# Binding a phage tail assembly chaperone

The target is a Pseudomonas protein of the phage tail assembly chaperone (TAC) family, or possibly one domain of it. Its binding site is largely helical, with contributions from strands and loops.

Target sequence: MELNIKSLDAAGAFVGLPVKKDIEWFSGGKKQKATVYIRLDSFQEMNRRWEDQGRGVDVFASRIAHGTCKKDGSPVFTVEDVLGTGATGRGPLCAQLTLALLDALNEVNGIKQDEAEKK

The binder is a 70-residue minibinder that meets the site with two helices.

Starting sequence: SEERRKLERMYRGYARYARELINLYAAIMREFTGEDQAEEREMFARLTRNTLRYSYLQLAEIERRLRALD

Folding the sequences together gives this model.
Amino acid sequence: MELNIKSLDAAGAFVGLPVKKDIEWFSGGKKQKATVYIRLDSFQEMNRRWEDQGRGVDVFASRIAHGTCKKDGSPVFTVEDVLGTGATGRGPLCAQLTLALLDALNEVNGIKQDEAEKK
Amino acid sequence: SEERRKLERMYRGYARYARELINLYAAIMREFTGEDQAEEREMFARLTRNTLRYSYLQLAEIERRLRALD
């Protein structure tokens, strides 16, 4: 890669311990449950999302792909997995799972009303 | 500036999604009307409202950052 500030920011040099979250959603008429791990936001993660925005990538898909991981820190989804645009022929994540993941991401990394009003 | 343009794109993205979430909420209330769908409707609606609330908080933060670039 060419050495520049955007390249270094995109490299994701900052590592935080993922936060375990239990999520629920309905699909197939049944309540589904899963455990997911949420990366803590960092300056590098925010810039990675901004670079995706520069390429026109869906905001929610970018948040899910970059913000979730397995217990060992390895990725679960690509942006293409979330949108259903990859070569696998699978469709997008269903709306209810997508919203459950966003809810977990927002709980861990969202702007909190209390923090916004503090001091 | 490049940072201002990125923030403006992010703002438009969240604003569009907020409108879509409002429409989704209305569709959930119209379409999940069966007796055996009540729990599904409530969970789907709750997740939609939560995502909408956080989207509004993000829009407010982006506005604040845009003002700070002046």

All structures and outcomes here are computed predictions, and none comes from a binding experiment. Each round makes one or more swaps in the template, the best binder so far, and is judged against it. Swaps carry forward only if they improve the prediction.

## The central contacts and their flanks

Round 1. Suppose Glu2Ala and Glu40Lys are introduced. What happens to predicted binding?

Result: It decreases. Binder position 2 has no steady contact before or after. On helix 2, Lys40 still rests against target Phe26 but lacks the glutamate's hydrogen bond to target Gln96. Lysine's side chain cannot accept a hydrogen bond, which may explain the decline, though neither swap is isolated.

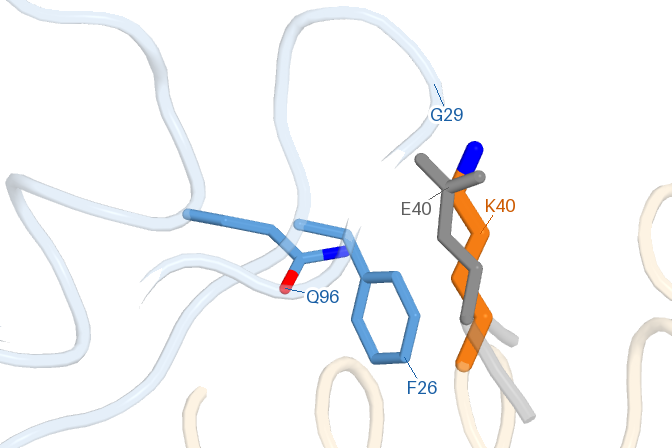
Glu40Lys, with the old side chain gray, the new one orange, and target Phe26, Gly29 and Gln96 blue. Dashes in these pictures mark polar contacts in a single prediction; the discussion ignores those that don't recur across predictions.

Round 2. Is the Tyr17Asn and Glu40Lys variant's predicted binding stronger or weaker?

Result: Much weaker. On helix 1, Tyr17 hydrogen-bonds to target Asp58 and lies against target Phe60; the shorter asparagine keeps only the Phe60 contact. The bond to target Gln96 disappears again, so losing a polar anchor on each helix plausibly compounds the damage.

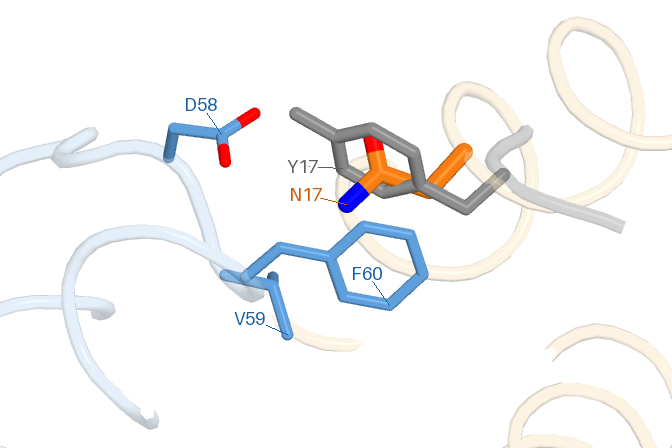
Tyr17Asn beside target Asp58, Val59 and Phe60.

Round 3. What is Glu3Tyr likely to do to modelled binding?

Result: Likely nothing. Glu3, near the start of helix 1, only grazes target Trp50, and tyrosine finds no steady partner. The position seems too peripheral for an added ring to matter.

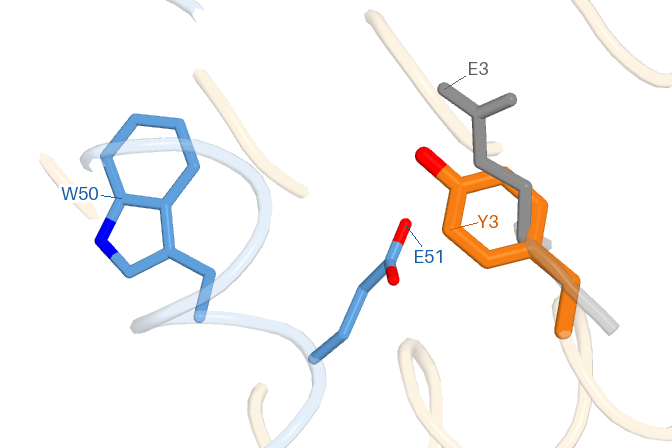
Glu3Tyr near target Trp50 and Glu51.

Round 4. Is Tyr54Ser predicted to make the binder stickier?

Result: No, less sticky. On helix 2, serine keeps the tyrosine's contact with target Asn106 and adds a hydrogen bond to it. However, the binder shifts, and its Glu40 loses the bond to target Gln96. The large ring may help seat the helix.

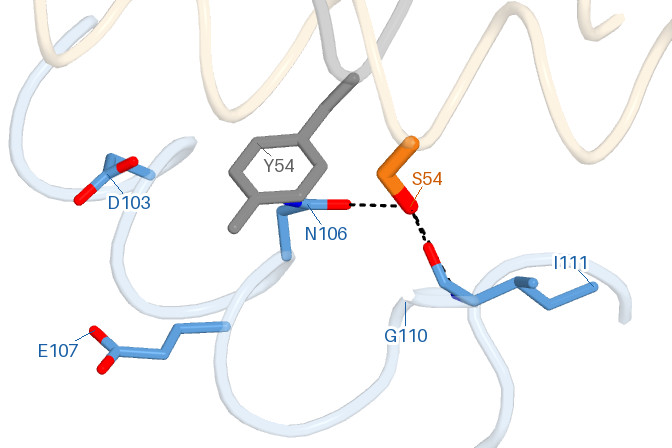
Tyr54Ser with target Asp103, Asn106 and Ile111.

Round 5. Does Glu40Pro disrupt the predicted association?

Result: Yes, it is disrupted. Proline touches target Phe26 but makes no bond to target Gln96, and helix 1 loses contacts with target Asp58, Val59 and Phe60. Lacking a backbone amide hydrogen, proline may also distort helix 2.

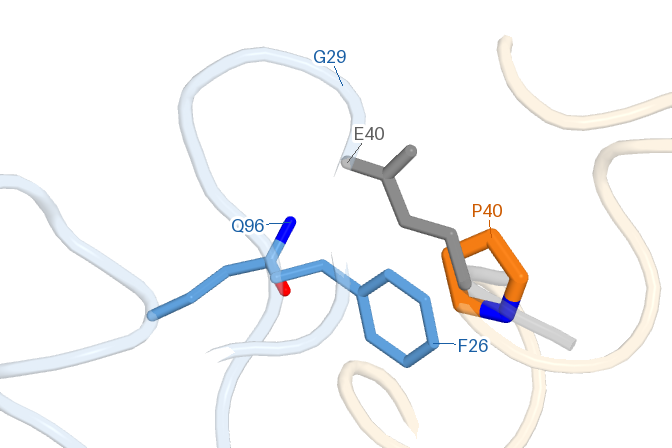
Glu40Pro beside target Phe26, Gly29 and Gln96.

Round 6. With Lys6Gln and Tyr14Leu introduced, what happens to computed binding?

Result: It decreases. On helix 1, Lys6 only brushes target Trp50, whereas glutamine settles against it and bonds to its backbone. Leu14, though, loses the tyrosine's hold on target Val59 and Phe60, and binder Leu21 and Thr51 also leave Phe60. The lost hydrophobic packing probably outweighs the new bond.

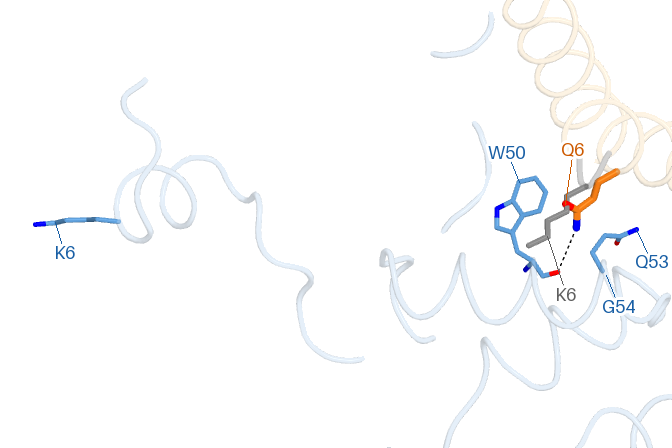
The binder's Lys6Gln near target Trp50, Gln53 and Gly54.

## The face of helix 2

Round 7. Which word fits predicted binding after Glu40Asp: stronger or weaker?

Result: Weaker, by a wide margin. The variant cannot be placed reliably on the target, so its contacts are unknown. Aspartate keeps the charge but is one carbon shorter, suggesting that Glu40 needs its reach to meet target Phe26 and Gln96.

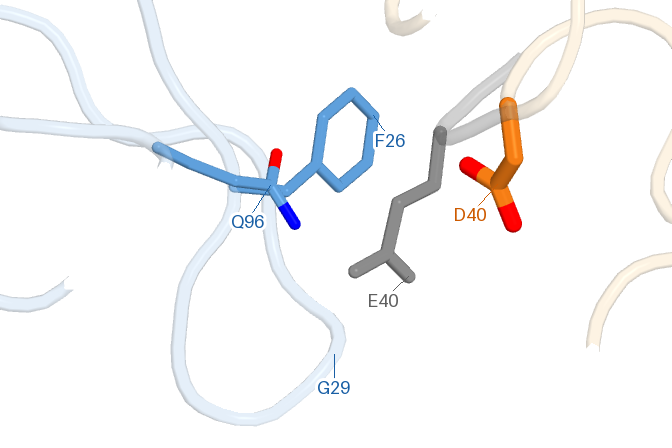
Glu40Asp, laid onto the earlier design's pose, with target Phe26, Gly29 and Gln96.

Round 8. What are Glu39Thr and Thr51Leu likely to do to modelled binding?

Result: Likely diminish it greatly. No dependable bound arrangement emerges. In the template, Glu39 touches target Phe26 and forms a salt bridge with target Lys31, while Thr51 nestles among target Phe60, Leu99 and Leu102. The lost charge, crowding by the larger leucine, or both could be responsible.

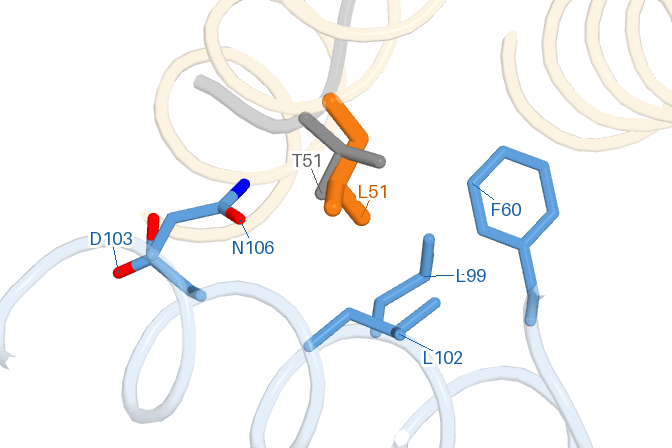
Thr51Leu with target Phe60, Leu99 and Leu102.

Round 9. Are Tyr54Leu and Glu61Leu expected to make the binder stickier?

Result: No, far less sticky. The template's Tyr54 lies against target Asn106 and its Glu61 against target Ile111, but the variant's placement is too uncertain to show what replaces these contacts. Leucine may suit the polar asparagine poorly, although the swaps cannot be separated.

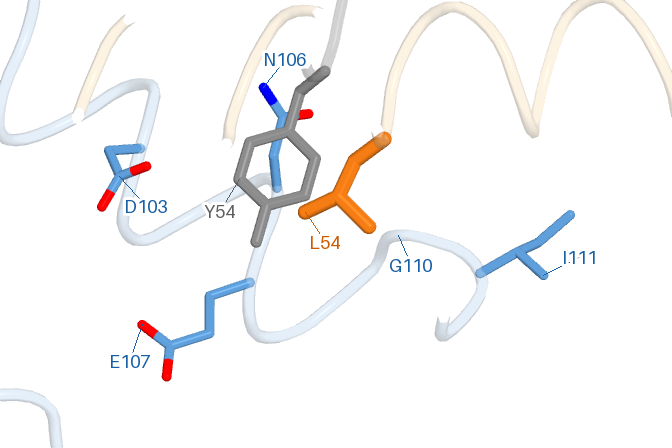
Tyr54Leu with target Asn106, Gly110 and Ile111.

Round 10. Does Phe44His disrupt the modelled association?

Result: Yes, severely. The binder's Phe44 sits against target Ala95, Gln96 and Leu99, and with histidine there is no trustworthy complex. A smaller, more polar ring probably covers this largely hydrophobic patch poorly.

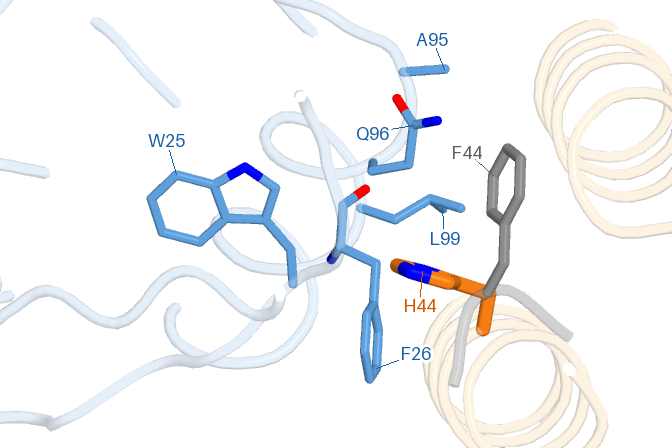
Phe44His with target Ala95, Gln96 and Leu99.

## The Phe60 patch, the strands and the rim

Round 11. Suppose Glu2Asp and Tyr17Phe are introduced. What happens to predicted binding?

Result: It decreases sharply. Binder position 2 still has no steady partner. Phe17 touches target Phe60 and Leu102 but, lacking the hydroxyl, loses the bond to target Asp58, and nearby packing rearranges. This suggests that a ring alone is insufficient here, though the swap is not tested singly.

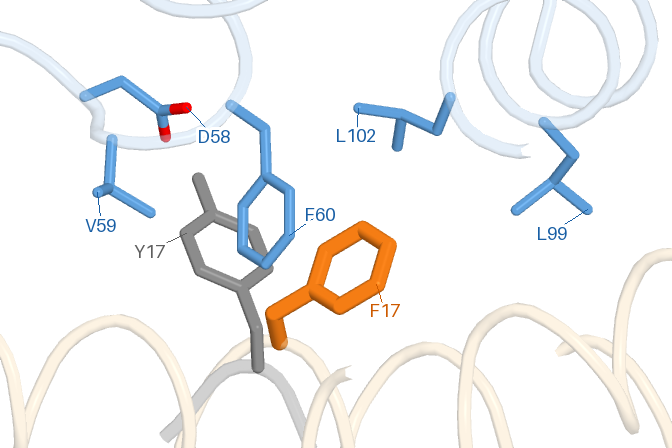
Tyr17Phe beside target Asp58, Phe60 and Leu102.

Round 12. Is the Met43Asp variant's computed binding stronger or weaker?

Result: Much weaker. Met43 on helix 2 spreads across the target's strand residues Glu24, Trp25, Phe26 and Lys31; the variant has no reliable placement. Aspartate probably sacrifices that flexible nonpolar packing while bringing a negative charge near target Glu24.

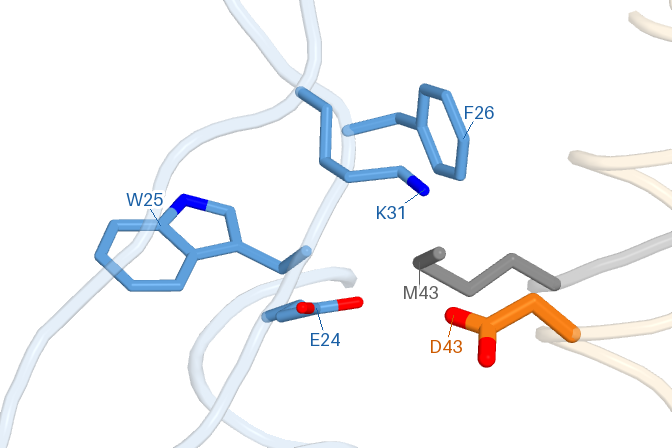
Met43Asp with target Glu24, Trp25, Phe26 and Lys31.

Round 13. What are Leu24Glu and Tyr54Gln likely to do to predicted binding?

Result: Likely diminish it. On helix 1, Leu24 skims target Leu99, while glutamate makes no lasting contact. Gln54 keeps target Asn106, adds target Gly110 and Ile111, and bonds to the latter's backbone. Meanwhile, binder Tyr17 loses target Asp58 and binder Leu21 leaves target Phe60, which may outweigh those gains.

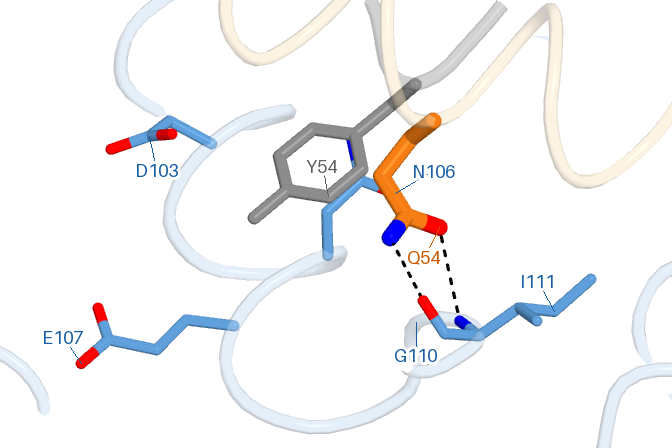
Tyr54Gln beside target Asn106, Gly110 and Ile111.

Round 14. Is Tyr14Trp predicted to make the binder stickier?

Result: No, about equally sticky. Tryptophan preserves the contacts with target Val59 and Phe60 that leucine loses, and hydrogen-bonds to target Gln53. Elsewhere, binder Lys6 gains a salt bridge to target Glu51, while binder Leu21 and Phe44 lose some packing. The changes appear to cancel, and the starting design remains the template.

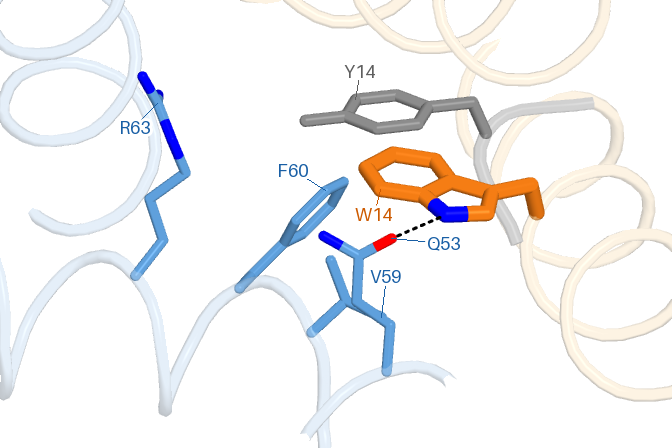
Tyr14Trp with target Gln53, Val59 and Phe60.

Round 15. Do Arg9Asp and Phe32Ile disrupt the computed association?

Result: Yes, severely. Arg9 on helix 1 lightly touches target Gln53 and Gly54, and Phe32 in the binder's loop grazes target Gln96. Neither replacement holds a contact, and the binder shifts, its Leu21 moving from target Phe60 to Leu99. Such faint original contacts do not readily explain so large a loss.

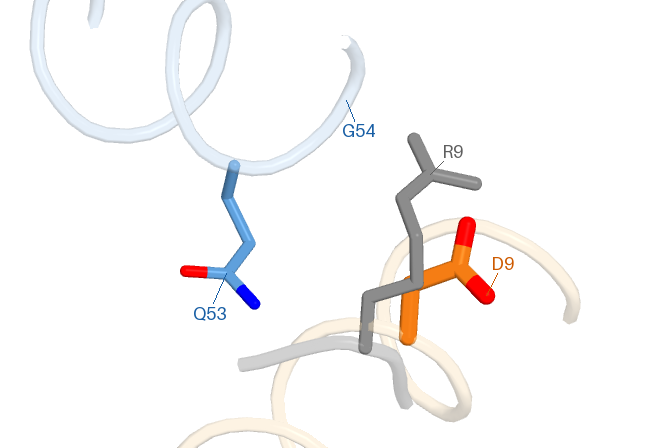
Arg9Asp near target Gln53 and Gly54.

## Around target Asp58 and Asp103

Round 16. With Tyr17Arg introduced, what happens to predicted binding?

Result: It increases. Arginine turns the hydrogen bond with target Asp58 into a salt bridge and still lies against target Phe60. Its charged tip and long hydrocarbon stem seem well matched to an acid beside an aromatic ring. Binder Lys6 and Arg65 also gain contacts with target Gly54 and Trp50, respectively. This variant becomes the template.

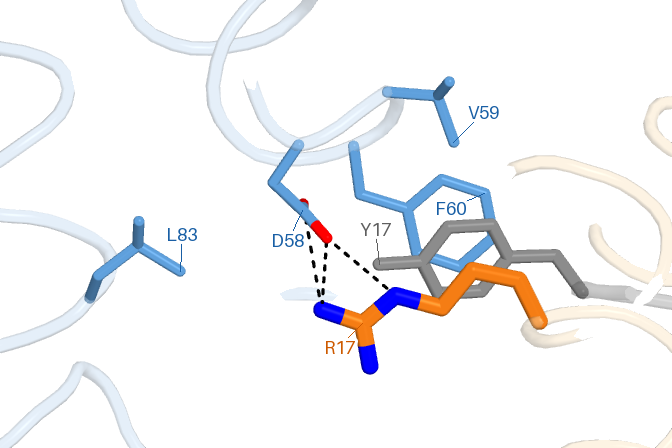
Tyr17Arg beside target Asp58, Phe60 and Leu83.

Round 17. Do Leu47Arg and Glu61Gln leave modelled binding stronger or weaker?

Result: Stronger. On helix 2, Arg47 retains the leucine's contacts with target Leu99, Ala100 and Asp103 and adds a hydrogen bond to the backbone of target Glu24. Binder position 61 has no steady contact in this template or the variant. Arg47 is therefore the likelier contributor, but it is not tested alone. Both swaps join the template.

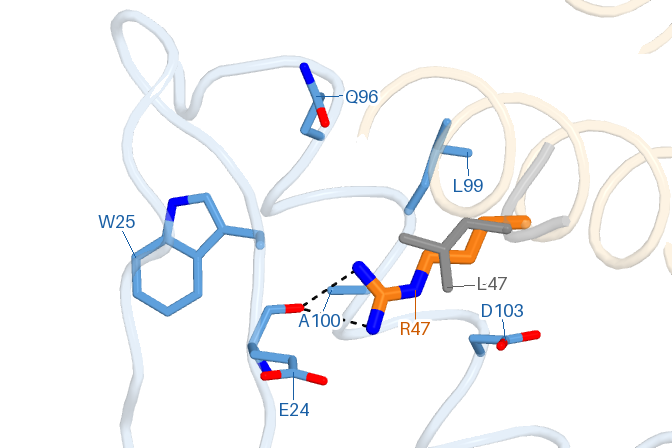
Leu47Arg with target Glu24, Leu99, Ala100 and Asp103.

Round 18. What are Arg17Ser and Tyr54Leu likely to do to predicted binding?

Result: Likely diminish it greatly. Ser17 still touches target Phe60 but offers target Asp58 only a hydrogen bond, and binder Glu20 now sits near that like-charged acid. Leu54 keeps target Asn106 but loses the hydrogen bond and packing that this template's Tyr54 makes with target Arg63. Both swaps may contribute, and neither is kept.

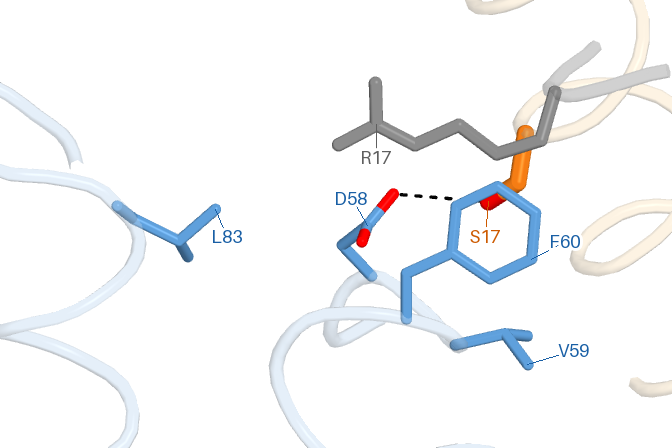
Arg17Ser beside target Asp58, Phe60 and Leu83.

## The whole interface

The best design comes from round 17 and carries Tyr17Arg, Leu47Arg and Glu61Gln. Its predicted binding is far better than the starting design's, and its interface is modelled with confidence.

Final sequence: SEERRKLERMYRGYARRARELINLYAAIMREFTGEDQAEEREMFARRTRNTLRYSYLQLAQIERRLRALD

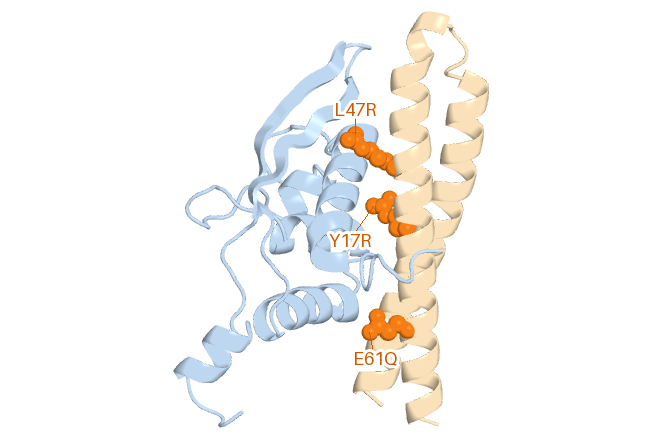
The final complex, with the target pale blue, the binder pale orange and the side chains that differ from the start as orange spheres.

On helix 1, the predictions favor a large aromatic at position 14, tyrosine or tryptophan, over target Val59 and Phe60. At binder position 17 they favor arginine, which pairs with target Asp58 while touching Phe60.

On helix 2, they favor full-length glutamate at 40 for target Gln96, methionine at 43 against the strands, phenylalanine at 44 by target Leu99, and tyrosine at 54 by target Arg63 and Asn106. Support for the binder's acidic Glu39, compact Thr51 and long Arg47 comes only from paired swaps.

The predictions argue against shortening binder Glu40 or replacing it with proline or lysine, putting aspartate at 43 or histidine at 44, and shrinking Tyr54. An extra hydrogen bond does not guarantee a gain: the favored designs add polar contacts while preserving the packing already in place.